Side-chain recognition between a nanobody and a DUF7660 protein

The target is a DUF7660 domain-containing protein from Magnetospira sp., with this sequence: MSKMDEEAYFEVLHRLEEKVSSPEDLSEFVAFLEEGYLAGAWEEQDASEYVGGIQGVLNGLEGLCMNYGYEYPEQPSWAWFARILRVAFGHS

The starting binder is a nanobody (VHH): QLQLVESGGGLVQAGGSLRLSCTASGSTYSMGWFRQGPGKEREFVAVINLVEGMIYYVDSVKGRFTISRDNAKNTLYLQMNSLKSEDTAVYYCAAVSYDDFSKRYWGKGTRVTVSS

Co-folded model of the target and the binder:
Amino acid sequence: MSKMDEEAYFEVLHRLEEKVSSPEDLSEFVAFLEEGYLAGAWEEQDASEYVGGIQGVLNGLEGLCMNYGYEYPEQPSWAWFARILRVAFGHS
Amino acid sequence: QLQLVESGGGLVQAGGSLRLSCTASGSTYSMGWFRQGPGKEREFVAVINLVEGMIYYVDSVKGRFTISRDNAKNTLYLQMNSLKSEDTAVYYCAAVSYDDFSKRYWGKGTRVTVSS
């Protein structure tokens, strides 16, 4: 995927992430996330690496919020579910 | 249950052109092409996201291949120009259903052979 195509992809991805408010929205977001993975926007990884990434995001959630200016989620939300899945792809 | 039927494969000389078609039986969120060359894993070629209006190509085909869609016919096309021997593969149409996003559906494939 070219640098220009990647910029457009990530712009849309972040916009979709902010709008996730239902299981249906999350399903569409995950389809778009997978589309980028198949097109080479993300580093290849296996299922164990991805699950470990989710654990890492959750263990460091306070730091992630401070680093990126997010409000710490005191309650679960569909939008945060989407964000955790995205950050887990790009963990490190 | 989404069904995909490819056509348009064949034998072509290097430098030539070929057009692949894929007709879908229902609504799609995205449609695209993957290919599997001899002794290789299946690889991404091109995809069009029909909701966000985005098009992606693998770098090796950019500028030579053009993906497009006729919405009235629910048909995806791949125009392949300046073909090279490394483009030899079985080309698979793939789609994600708009209605449930549950999985990617695949066609049976159409064979493309580029001779030098």

The site is mostly helical. Target residues A8, Y9, V12, L16 and F32 form a hydrophobic patch, while E28, E34 and E35 make an acidic stretch interspersed with A31, L38 and A39. The target's N-terminal M1, S2 and D5 also take part, as does R15. Numbering runs sequentially along each chain and follows no antibody scheme. Nothing here is measured; every structure and outcome is computed. Each round mutates the best binder so far, called the template.

Round 1 combines Y29→F and I55→H. Binder Y29 rests against target E28, and I55 only grazes target D5. The pair is predicted to leave the nanobody a weaker binder, so the template stays. The variant cannot be placed reliably on the target, and the loss of the hydroxyl cannot be separated from the arrival of histidine.

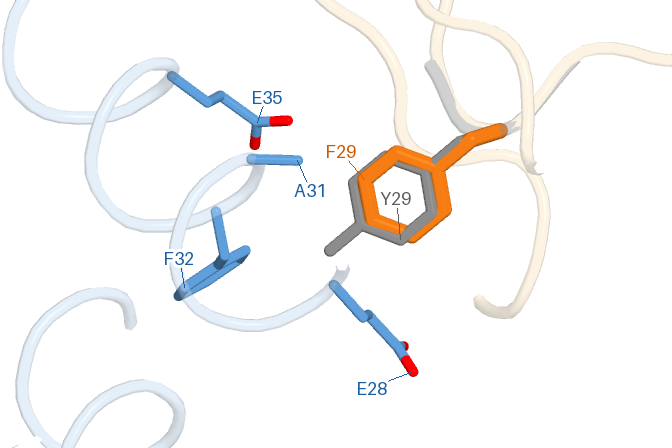
Y29→F overlaid on the template's pose near target E28, A31, F32 and E35, with the old side chain gray, the new one orange and target residues blue. Only one of the repeated predictions is pictured each time, with dashes for its possible hydrogen bonds; the text follows the consensus of the predictions, so the two can differ.

Round 2 brings Y29→K, N49→I and I55→N. Besides the contacts just described, it affects a hydrogen bond from binder N49 to target E35. Consider the three together: they are expected to hurt binding, and are dropped. No dependable structure emerges, so whether the lysine reaches the target's acids is unknown.

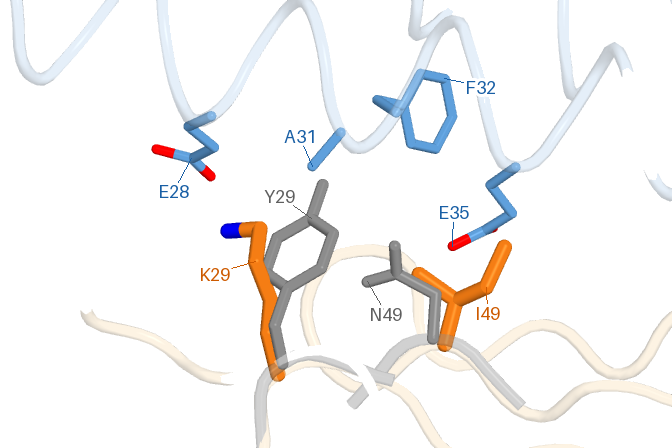
Y29→K and N49→I overlaid on the template's pose near target E28, A31, F32 and E35.

Round 3 makes the single mutation F101→L, where the binder's ring lies against target S27, E28 and A31. Were the binder to take it on, the predicted result would be a large improvement in binding, and this variant becomes the template. Leucine keeps target E28 and A31 but releases S27. Elsewhere, binder E52 gains packing on target L16 and F32, and binder Y57 forms a backbone hydrogen bond with target S2, although some other packing lapses. A smaller, flexible hydrophobe probably lets the whole binder settle better against the helix.

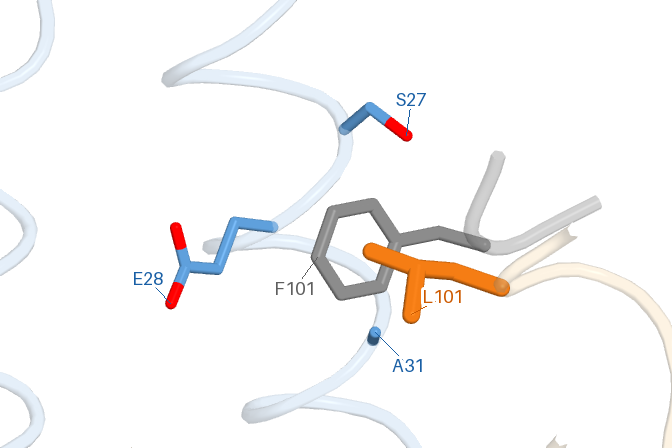
F101→L beside target S27, E28 and A31.

Round 4 pairs M54→E with R104→S. In the template, M54 touches target A8 and V12, and R104 leans on target L38. Assuming the binder acquires both, the modelled complex will be far less stable, so neither is kept. Its geometry is uncertain. Burying a carboxylate in a hydrophobic patch and removing a positive charge near acids are both plausible costs.

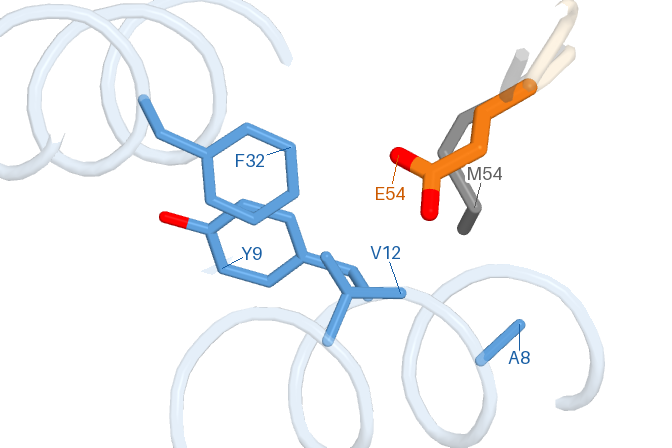
M54→E overlaid on the template's pose among target A8, Y9, V12 and F32.

Round 5 changes the same two residues, with the same partners, by M54→F and R104→M. When these are introduced, the complex is predicted to be much weaker, and the template stands. Again there is no trustworthy pose. Hydrophobicity alone seems insufficient: the ring may be too bulky, the arginine may be missed, or both.

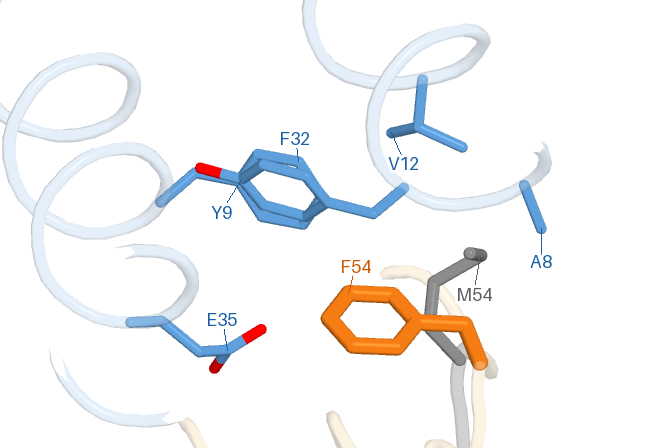
M54→F overlaid on the template's pose among target A8, Y9, V12 and F32.

Round 6 tries V96→K at a binder position with no steady hold on the target. The mutation leaves a far weaker predicted binder and is set aside. The lysine does form a salt bridge with target E34, and binder Y29 and Y98 engage target E28. However, the hydrogen bonds from binder Y56 to target E35 and from binder Y57 to target S2 disappear. In this setting, the new ion pair may pull the binder away from better contacts.

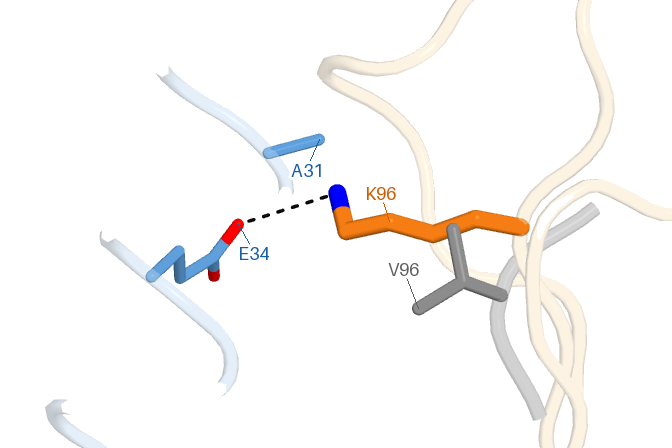
V96→K beside target A31 and E34.

Round 7 joins L101→I and R104→N. The leucine sits on target E28 and A31, the arginine on target L38. As for their joint effect, it is computed to hurt binding badly, and both are discarded. With no reliable model of the complex, it is only an inference that a β-branched side chain fits poorly or that asparagine lacks the necessary reach and charge.

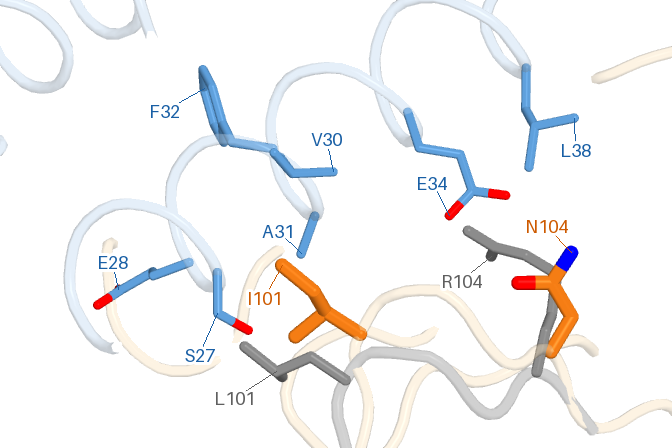
L101→I and R104→N overlaid on the template's pose near target E28, A31, E34 and L38.

Round 8 combines N49→V, Y56→M and V96→K. Binder N49 touches target F32, Y56 lies across target M1, D5 and Y9, and both hydrogen-bond to target E35; V96 has no stable partner. Were the binder to adopt all three, the expected result would be better binding, and they pass into the template. V49 stays against target F32 and E35, M56 spans target M1, Y9, E35, G36 and A39, and K96 pairs with target E34. Binder S30 now hydrogen-bonds to E35, and binder Y29 to the target backbone at E28 and F32. Since the lysine alone fares badly, one or both companions probably allow a seating that accommodates it.

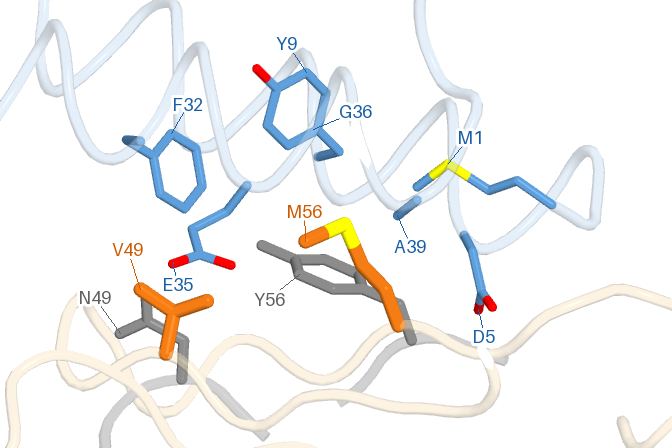
Y56→M and N49→V among target M1, Y9, F32, E35, G36 and A39.

Round 9 introduces Y29→R, M56→F and Y98→H. Binder Y29 holds the target backbone, M56 stretches from target M1 to A39, and Y98 rests on target E28. If the binder acquires this set, the predicted complex will be far less stable, so the template is unchanged. R29 trades the backbone hydrogen bonds for a salt bridge with target E28, F56 loses target E35 and G36, and H98 makes no lasting contact. The ion pair apparently cannot repay these combined losses.

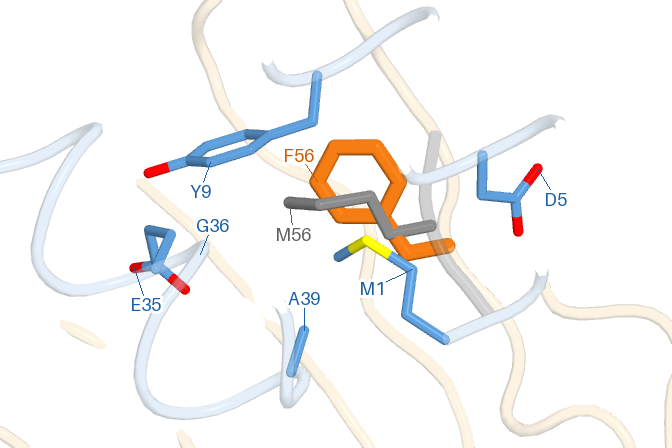
M56→F among target M1, Y9, E35, G36 and A39.

Round 10 tests M56→L alone, replacing the methionine that touches target M1, Y9, E35, G36 and A39. When leucine is introduced, the complex is predicted to be about as tight as before, and methionine is retained. Leucine keeps target M1, Y9 and A39, while binder M54 regains target V12. These hydrophobic contacts seem to supply most of what the position needs.

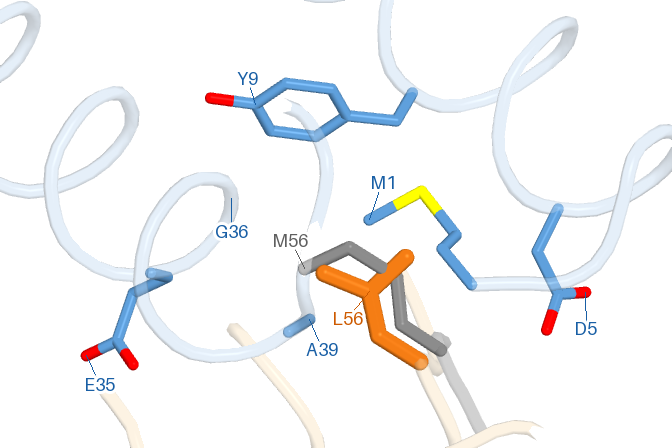
M56→L among target M1, Y9, E35, G36 and A39.

Round 11 couples V51→K with M54→L. Binder V51 lies against target L16 and F32, and M54 against target A8, Y9 and F32. The two mutations leave a stronger predicted binder, which becomes the template. K51 forms a salt bridge with target E28, L54 preserves the methionine's contacts, and binder E52 picks up target L16. Added charge complementarity with little sacrifice of packing is a likely explanation, though neither mutation is tested alone.

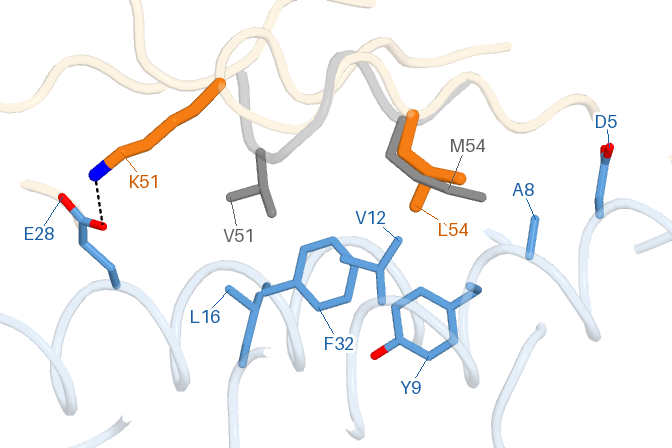
M54→L and V51→K near target A8, Y9, L16, E28 and F32.

Round 12 makes V49→W, where the valine nestles against target F32 and E35. Consider the tryptophan: it is predicted to hurt binding, and valine stays. The indole adds contacts with target Y9 and G36 and a hydrogen bond to target E35. Yet binder E52 loses target L16, binder M56 loses E35, and the backbone of binder Y57 loses its hydrogen bond to target D5. The large ring probably gains its contacts by displacing neighbours.

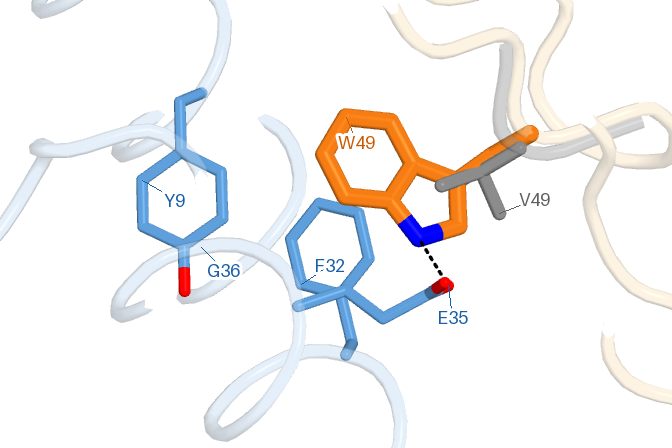
V49→W among target Y9, F32, E35 and G36.

Round 13 examines L54→Y, in the patch where leucine meets target A8, Y9 and F32. Were the binder to take on tyrosine, the computed result would be a loss of binding, so leucine remains. The ring keeps those partners and hydrogen-bonds to the backbone of target D5, but binder Y57 loses its own bond to D5. This spot appears to suit a medium aliphatic side chain better than an aromatic one.

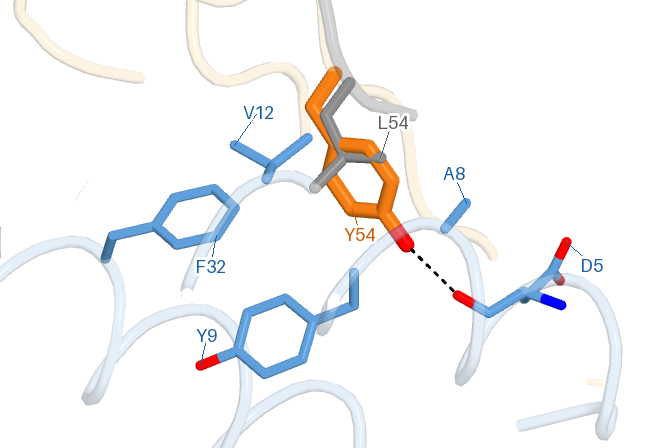
L54→Y among target D5, A8, Y9, V12 and F32.

Round 14 reverses a charge with K96→E, at the lysine paired with target E34. Assuming the binder acquires it, the modelled complex will be less stable, and the lysine is kept. The glutamate lies close to target E34 and E35, and binder Y98 slips off target E28. Repulsion in place of attraction is the likely cause.

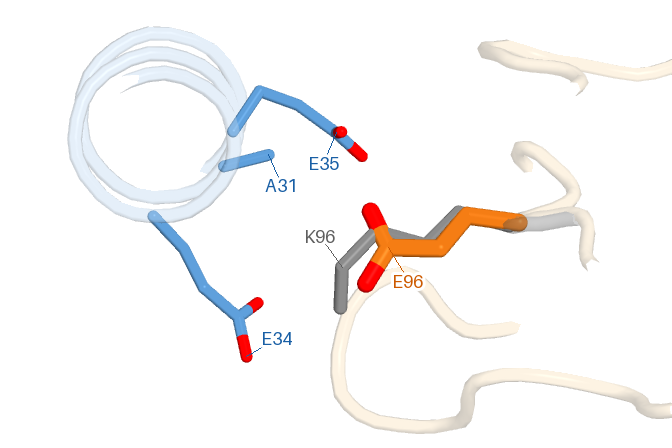
K96→E beside target A31, E34 and E35.

Round 15 combines L101→S and R104→T. Binder L101 covers target E28 and A31, and in this template R104 forms salt bridges with target E34 and E35. When both are introduced, the predicted complex is far weaker, and neither carries forward. Serine has no persistent contact, and threonine merely brushes target E34 and L38. The short side chains seem to give up packing and charge pairing at once, in unknown proportions.

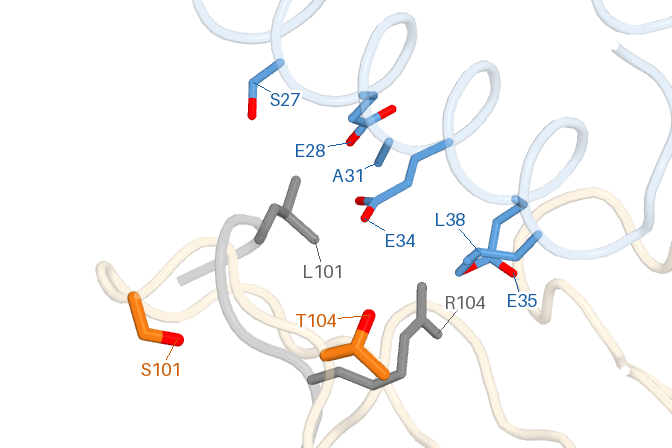
R104→T and L101→S near target E28, A31, E34, E35 and L38.

Round 16 tries M56→K, where methionine now contacts target M1, Y9, E35 and A39. The mutation is expected to leave the nanobody a weaker binder, and it is not adopted. Lysine retains only target A39 and forms no salt bridge with nearby E35, while binder D59 lets go of target M1. Despite the neighbouring acids, this surface seems to call for a nonpolar partner.

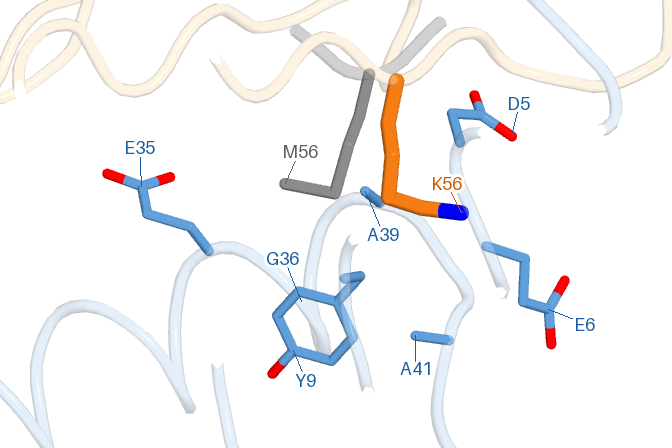
M56→K near target D5, Y9, E35 and A39.

Round 17 pairs S30→Y with L54→V. Binder S30 hydrogen-bonds to target E35, and L54 sits on target A8, Y9 and F32. Taken together, they are predicted to hurt binding severely, so the template holds. Y30 bonds to the target backbone at A31 and F32, while binder Y29 loses its bond to F32. V54 exchanges target A8 for V12. The tyrosine may crowd its neighbour and the valine may fill the patch less well, but their effects cannot be separated.

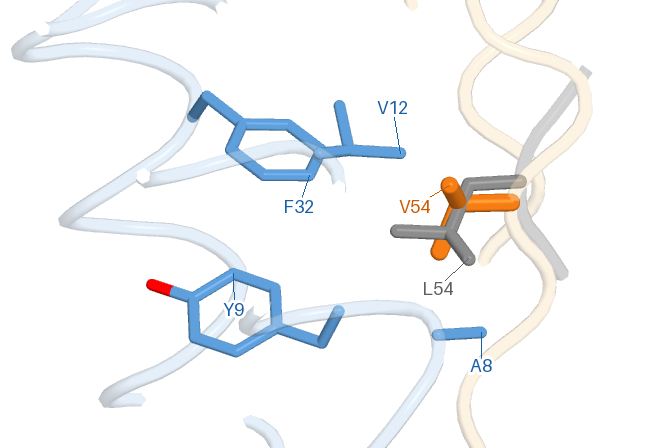
L54→V among target A8, Y9, V12 and F32.

Round 18 makes S30→D alone, at the serine bonded to target E35. Were the binder to carry aspartate here, the predicted result would be a loss of binding, and serine stays. The carboxylate sits near E35, binder V49 loses its packing on that residue, and binder Y57 loses its bond to target D5. Swapping a hydrogen-bond donor for a like charge probably accounts for the decline.

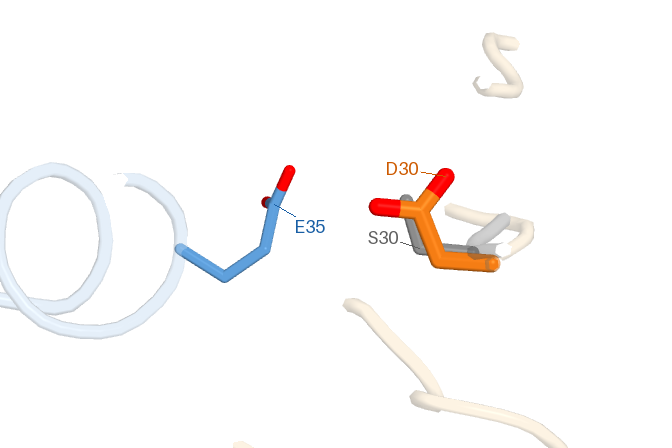
S30→D beside target E35.

The best design overall is the template from round 11, predicted to bind far better than the start. It carries N49→V, V51→K, M54→L, Y56→M, V96→K and F101→L, and its interface is modelled with confidence. Its sequence is: QLQLVESGGGLVQAGGSLRLSCTASGSTYSMGWFRQGPGKEREFVAVIVLKEGLIMYVDSVKGRFTISRDNAKNTLYLQMNSLKSEDTAVYYCAAKSYDDLSKRYWGKGTRVTVSS

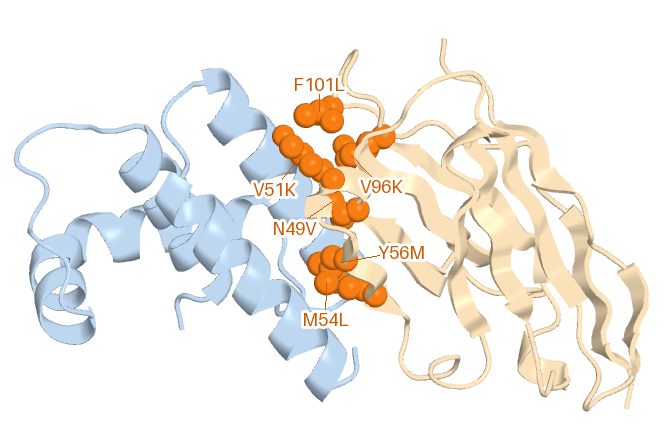
The final complex, with the target pale blue, the binder pale orange and the side chains that differ from the start as orange spheres.

The predictions favor a binder that meets this target's nonpolar surfaces with moderately sized aliphatic side chains. Leucine at binder position 101 lies on target E28 and A31 and gives the clearest gain from a single mutation. Leucine at 54 covers target A8, Y9 and F32, valine at 49 fits against target F32 and E35, and methionine or leucine at 56 reaches target M1, Y9 and A39.

Around that core, the predictions favor positive charges and hydrogen-bond donors facing the acids. Binder K51 meets target E28, binder K62 meets target D5, and binder K96, R104 and S30 serve target E34 and E35, although K96 is favored only alongside the mutations at 49 and 56. Binder Y29 holds the target backbone, and binder E52 pairs with target R15. The predictions disfavor acids at binder positions 30 and 96, large rings at 49 and 54, lysine at 56, and shortening 101 and 104 together. An added contact is expected to help only when the rest of the interface can accommodate it.